# Fitting a nanobody to the strands and loops of YigI

The surface this nanobody covers is a patch of beta strands and adjoining loops, where hydrophobic side chains lie among charged ones. It belongs to the medium/long-chain acyl-CoA thioesterase YigI from Hydrogenophaga. All structures and binding outcomes here are computed predictions, with no measurements behind them.

Target sequence: MRTPSPITLDNPFLEHIGVRLAEWHEGYSEFHLPVRAELLNRQGVLQGGVLSTLLDVACGYAGLYSPPMHEPTHGHTVSLTVNFINKASSGLVVTKGFLVQRTRTLFFARAEAWHEGTLLLASAQGSFKLTGRSR

Starting nanobody: QVQLVESGGGLVQAGGSLRLSCAASGITVNRYAVAWYRQDPGKQRALVARIYGWGYKQYDDSVKGRFTISRDNAKNTVHLQMNSLKPEDTAVYYCNAVRYANNENYWGQGTQVTVSS

Co-folded model of the target and the binder:
């Protein structure tokens, strides 16, 4: 069984910072980001805003999964709470998103950003509003 | 049953080359982060190189420019081409496969690389 072809993000900001969608299925998302010098703060540490972006996107994708033959599902972040736990200055950040619960108009998700899969950098939980199909 | 079987180790003179192979069964290597680790006597395993399913590669600084990790999806095999070998490259080399979605973590049995001066 082969890994499905990568899905185009269609998000210029995520593409600019170098985020790659590595795995996406019902209730789960996984994003990879190689840390580049342009993403570091003045102290040489990965910007908290970049981590927050990864966690937000991982949460959103975990709740917005749509099988390839279905219409895309869309949503907007309502709230996101982030805890910054450890720092990273290089290597790969693996961010996992998990769907917690879905209602008719909202979903709740959590996410974790890991340095190379082994050191937890940050965690988040949030709420998201479902907005339906794009036209 | 998941198995990772390393081969290609051996004794080589400094400056020489070896090609390590990790043949996998029970998993599809392009769905995993597959890595080569080394272990020196009395020490913990240390990362040498890793390749992710989407093709991104990482190397320890001490091997950059000398070692190349690659993947053959058709043969379900990951390779480590080791060029310009030095005596300090002497170690047991292990293949490792990880999938983060479900915390799968598999190890091979190791292959000895010995570089004589």
């Amino acid at each position: 069984m082969r890994t499905p072809s990568p899905i185009t993000l269609d998000n210029p900001f995520l593409e600019h910072i170098g985020v790659r969608l590595a795995e996406w299925h019902e209730g789960y998302s996984e994003f990879h980001l190689p840390v580049r010098a342009e993403l570091l703060n003045r102290q040489g540490v990965l910007q908290g805003g970049v981590l927050s972006t990864l966690l937000d996107v991982a949460c959103g994708y975990a709740g917005l999964y749509s099988p390839p033959m279905h219409e895309p599902t869309h949503g907007h972040t309502v709230s996101l709470t982030v805890n910054f736990i450890n720092k990273a200055s290089s290597g790969l950040v693996v961010t996992k998103g998990f769907l917690v619960q879905r209602t008719r108009t909202l979903f709740f998700a959590r996410a974790e950003a890991w340095h190379e899969g082994t050191l937890l950098l940050a965690s988040a939980q949030g709420s998201f509003k479902l907005t339906g199909r794009s036209r | 049953q998941v198995q990772l079987v390393e081969s290609g180790g051996g004794l080589v003179q400094a400056g020489g080359s070896l090609r390590l192979s990790c043949a996998a069964s029970g998993i599809t290597v392009n769905r995993y982060a597959v890595a080569w680790y080394r272990q020196d006597p009395g020490k913990q395993r240390a990362l040498v190189a890793r390749i992710y399913g989407w093709g991104y590669k990482q190397y320890d600084d001490s091997v950059k420019g000398r070692f190349t990790i690659s993947r053959d999806n058709a043969k379900n095999t990951v390779h480590l081409q080791m060029n310009s070998l030095k005596p300090e490259d002497t170690a047991v080399y292990y293949c490792n496969a990880v999938r983060y979605a479900n915390n799968e973590n598999y190890w091979g049995q190791g292959t000895q690389v010995t570089v004589s001066s």

Residues are numbered sequentially along each chain, not by an antibody scheme. Every mutation is in the nanobody, and each variant is compared with the parent sequence, the best design so far.

## CDR2 and the target's Leu92

The first variant changes Tyr56 to Arg, replacing a CDR2 ring that rests on the target's Pro34 and Leu92. Predicted affinity falls sharply. No reliable binding pose emerges, but a charged side chain is probably a poor match for these nonpolar residues.

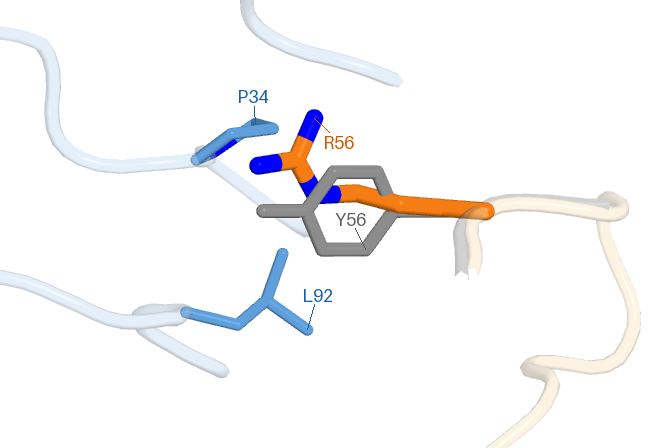
Tyr56 to Arg, overlaid on the parent pose near target Pro34 and Leu92, with the old side chain gray, the new one orange and target residues blue. Dashes in these pictures mark polar contacts in a single prediction; some don't hold up in repeat predictions, and the text doesn't count them.

Nearby, Tyr52 to Phe removes the hydroxyl from a ring lying against the target's His32 and Leu92. This variant ranks far lower. Phe52 keeps both contacts and CDR3 gains others, but Tyr56 loses target Leu92, and Gln58 loses its hydrogen bond to target Glu116. The hydroxyl may help position CDR2.

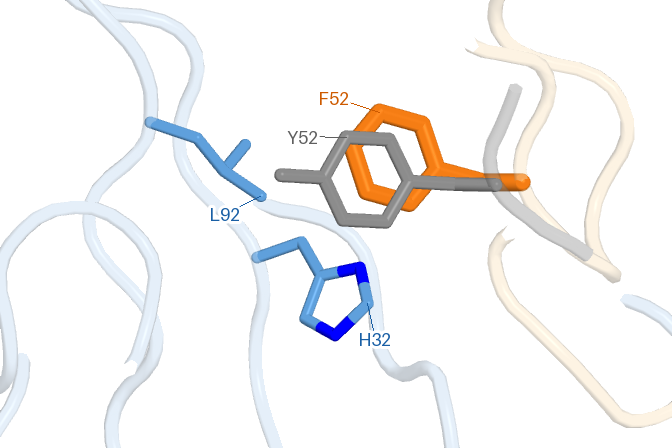
Tyr52 to Phe beside target His32 and Leu92.

## Around the target's Glu116 and Gly117

In CDR3, Tyr100 to Met replaces a residue that touches the target's Glu30, Val94 and Gly117 and makes a backbone hydrogen bond to its Lys96. The variant is predicted to bind much more weakly. Its placement is uncertain; a flexible chain may be unable to cover this patch as a ring does.

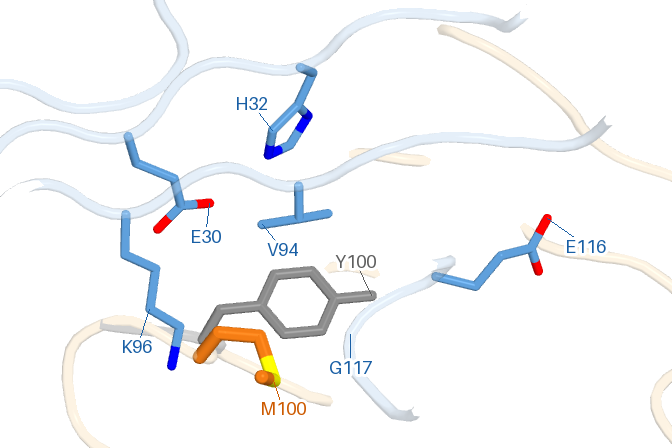
Tyr100 to Met, overlaid on the parent pose near target Glu30, Val94, Lys96 and Gly117.

Gln58 to Tyr alters a CDR2 residue that hydrogen-bonds to the target's Glu116. Predicted affinity rises, and this becomes the parent sequence. Tyr58 lies against target Gly91 and Glu116, while the nanobody's Arg50 gains a hydrogen bond to that glutamate's backbone and Tyr52 both touches and hydrogen-bonds to the same residue. The closer fit around Glu116 seems to outweigh the loss of Tyr100's bond to target Lys96.

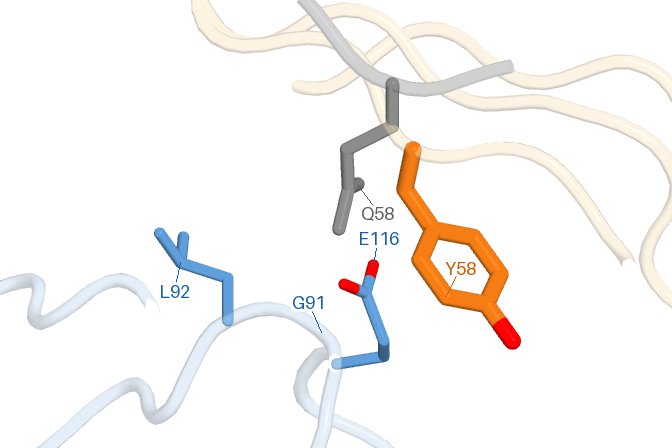
Gln58 to Tyr with target Gly91, Leu92 and Glu116.

Tyr58 to Ile then exchanges the ring on target Gly91 and Glu116 for a branched side chain. Binding is predicted to be far worse. Ile58 only grazes the glutamate, and Arg50's backbone bond and Tyr52's packing there disappear, although Tyr100 regains its bond. Hydrophobicity alone apparently cannot replace the ring's reach and flat face.

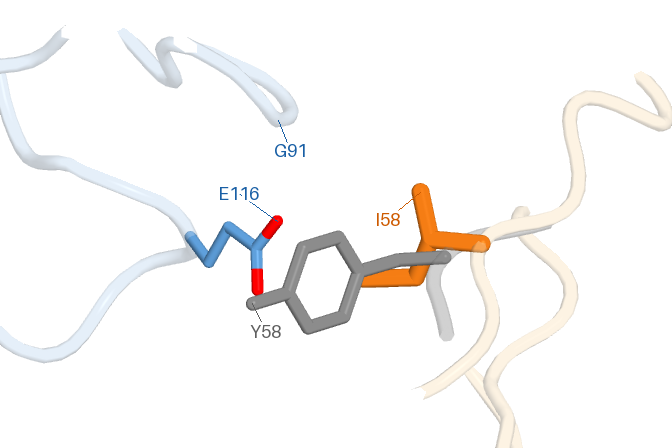
Tyr58 to Ile beside target Gly91 and Glu116.

## The strands beneath CDR3

The next variant combines Tyr52 to His with Ala101 to Trp. Tyr52 contacts the target's His32, Leu92 and Glu116, whereas Ala101 in CDR3 reaches only target Tyr28. The pair is predicted to improve binding, and both are carried forward. His52 retains the Leu92 contact and the Glu116 hydrogen bond, which phenylalanine could not make. Trp101 spreads over target Glu23, His25 and Tyr28 and adds a backbone hydrogen bond to target Glu30. That broader coverage is a plausible cause, though neither mutation is tested alone.

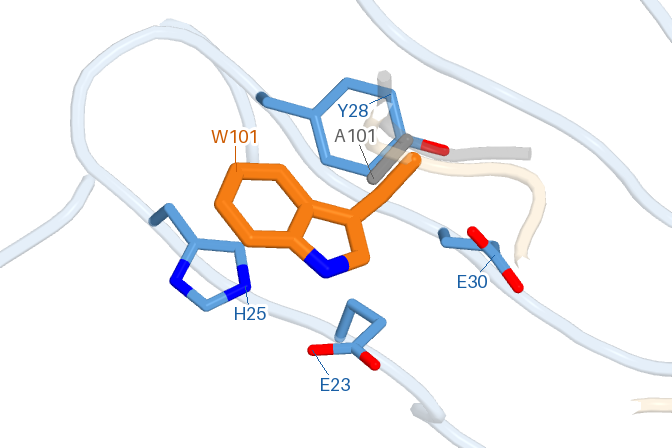
Ala101 to Trp among target Glu23, His25, Tyr28 and Glu30.

Tyr100 to Lys puts a positive charge where the ring meets target Glu30, Val94 and Gly117. Predicted affinity drops steeply, and no dependable pose is found. Despite the nearby glutamate, charge appears to be no substitute for aromatic surface.

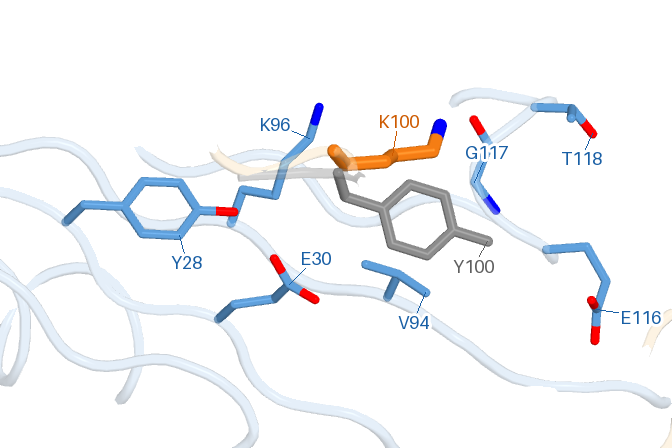
Tyr100 to Lys, overlaid on the parent pose near target Glu30, Val94, Lys96 and Gly117.

## Across the CDR2 face

Arg50 to Gln neutralizes the CDR2 residue that forms a salt bridge with target Glu116 and hydrogen-bonds to its backbone. The mutation is predicted to impair binding severely. The complex cannot be modelled with confidence, but a shorter, uncharged glutamine would forfeit the salt bridge.

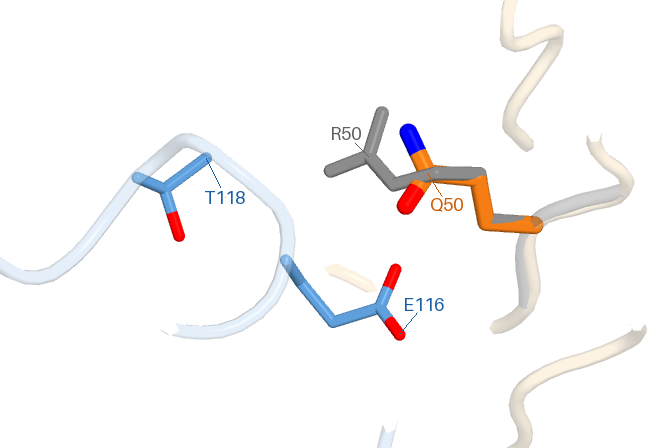
Arg50 to Gln, overlaid on the parent pose near target Glu116 and Thr118.

Tyr56 to Met and Tyr58 to Phe come together. In the parent sequence, Tyr56 touches target Pro34, Gly91 and Leu92 and hydrogen-bonds to the glycine's backbone, while Tyr58 touches target Gly91, His115 and Glu116. The variant ranks much lower, with no settled pose. Losing the ring at 56 or either hydroxyl could be responsible.

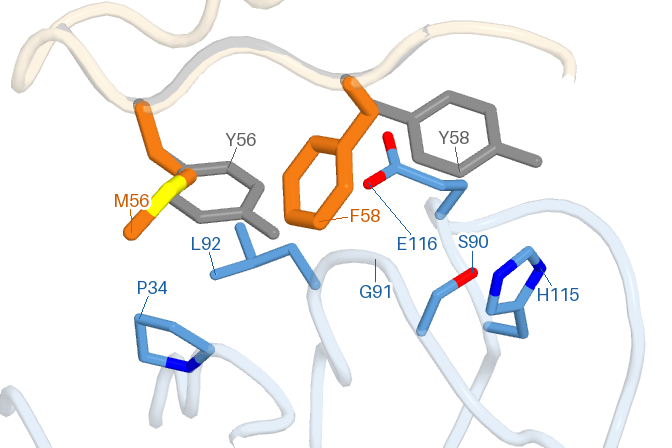
Tyr56 to Met and Tyr58 to Phe, overlaid on the parent pose near target Pro34, Gly91, Leu92, His115 and Glu116.

Another variant pairs His52 to Tyr with Tyr58 to Lys, changing two residues that contact target Glu116. It is predicted to bind far more weakly and cannot be placed reliably. Because earlier parents carry Tyr52, suspicion falls on the lost ring at 58, though the effects are not separated.

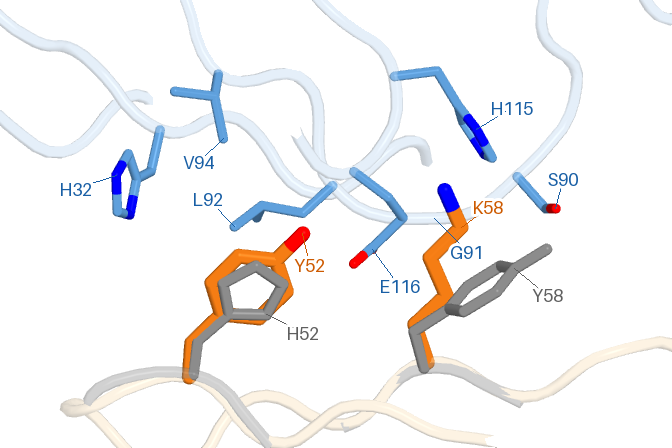
His52 to Tyr and Tyr58 to Lys, overlaid on the parent pose near target His32, Gly91, Leu92, His115 and Glu116.

Trp54 to Gln replaces an indole that covers target Arg20, His32, Pro34 and Leu92 and hydrogen-bonds to that histidine. Predicted affinity falls a long way, leaving no trustworthy pose. Glutamine can still donate a hydrogen bond, so the missing ring surface is the likelier problem.

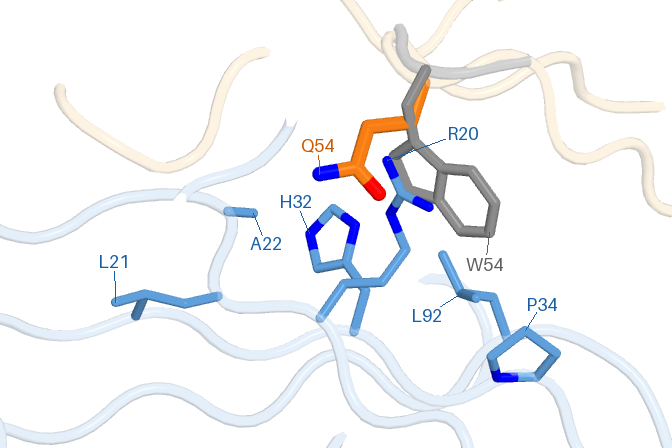
Trp54 to Gln, overlaid on the parent pose near target Arg20, His32, Pro34 and Leu92.

## The target's Val94 strand and neighboring loops

Tyr100 to Trp enlarges the ring sitting on target Glu30, Val94 and Gly117. This variant is predicted to bind more tightly and becomes the parent sequence. Trp100 keeps those contacts and also leans on target Lys96. Together with the methionine and lysine results, this suggests that the patch suits a broad aromatic face.

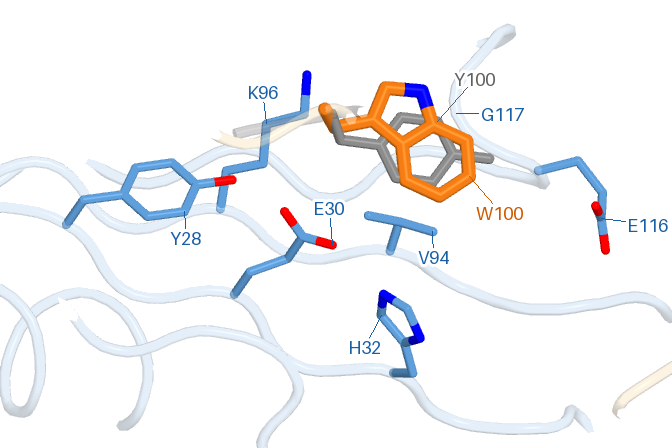
Tyr100 to Trp among target Glu30, Val94, Lys96 and Gly117.

Arg50 to Lys and Tyr56 to Asn change both the salt-bridge partner of target Glu116 and the ring on target Pro34, Gly91 and Leu92. The result ranks far lower, and its binding geometry is unresolved. Lysine keeps the charge but may miss arginine's hydrogen bonds, and asparagine offers little nonpolar surface; either could matter.

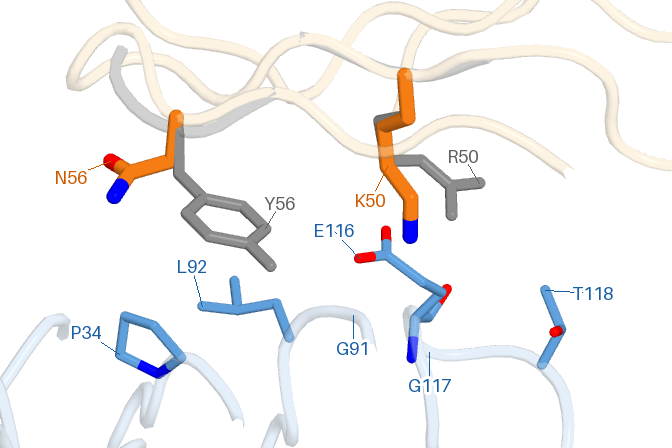
Arg50 to Lys and Tyr56 to Asn, overlaid on the parent pose near target Pro34, Gly91, Leu92 and Glu116.

Arg31 to Asn, at a CDR1 position with no consistent target contact, accompanies Trp100 to Val, which removes the indole from target Glu30, Val94, Lys96 and Gly117. Predicted binding is much worse, with no convincing pose. The small valine is the more probable cause, although an indirect role for the nanobody's Arg31 cannot be excluded.

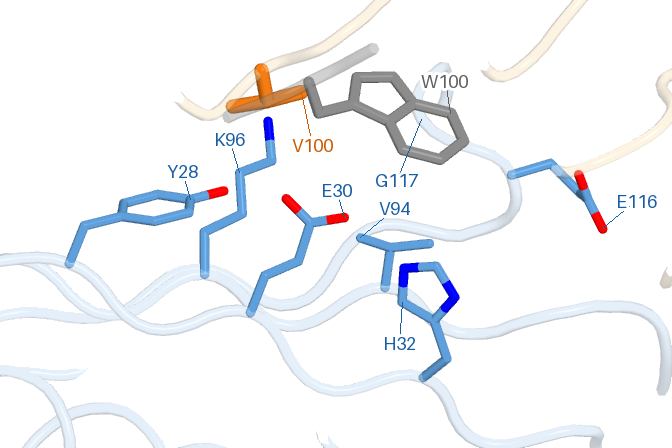
Trp100 to Val with target Glu30, Val94, Lys96 and Gly117.

Arg50 to Leu with Tyr58 to Arg removes the charge paired with target Glu116 and introduces one where the ring meets target Gly91, His115 and Glu116. Predicted affinity falls heavily. Without a reliable pose the cause is uncertain, but the relocated arginine seems unable to make up for both the original salt bridge and the ring.

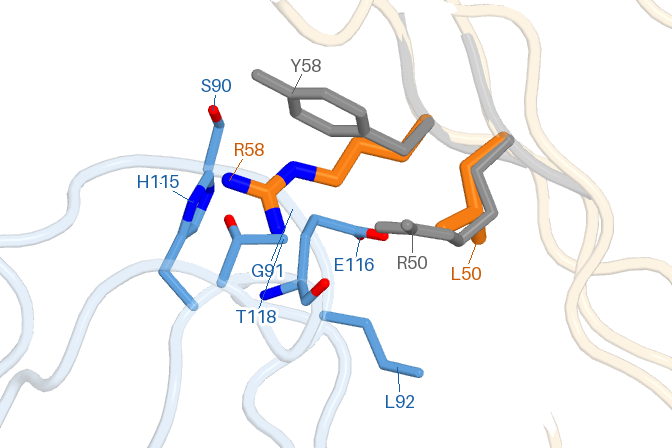
Arg50 to Leu and Tyr58 to Arg, overlaid on the parent pose near target Gly91, His115 and Glu116.

## The interface as a whole

The best design carries Tyr52 to His, Gln58 to Tyr, Tyr100 to Trp and Ala101 to Trp. It is predicted to bind far better than the starting nanobody, and its interface is modelled with confidence.

Final nanobody: QVQLVESGGGLVQAGGSLRLSCAASGITVNRYAVAWYRQDPGKQRALVARIHGWGYKYYDDSVKGRFTISRDNAKNTVHLQMNSLKPEDTAVYYCNAVRWWNNENYWGQGTQVTVSS

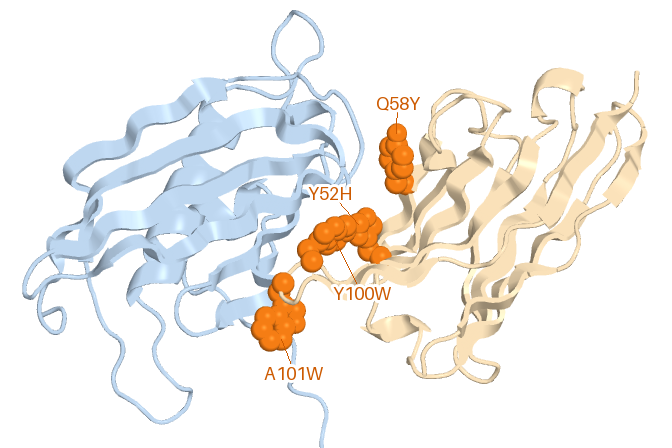
The final complex, with the target pale blue, the nanobody pale orange and the side chains that differ from the start as orange spheres.

Against this target, the predictions favor broad aromatic side chains: Trp54 and Tyr56 over the target's Pro34 and Leu92, Trp100 over its Val94 and Lys96, and probably Trp101 over its His25 and Tyr28. They also favor surrounding target Glu116 with a salt bridge from Arg50, the ring of Tyr58, and a ring capable of hydrogen bonding, histidine or tyrosine, at position 52.

The changes to avoid, by the same predictions, are removing the charge at nanobody position 50, removing the polar group at 52, and trading the rings at 54, 56, 58 or 100 for smaller or flexible side chains. That includes lysine and arginine, even where a nearby target glutamate makes a positive charge look attractive.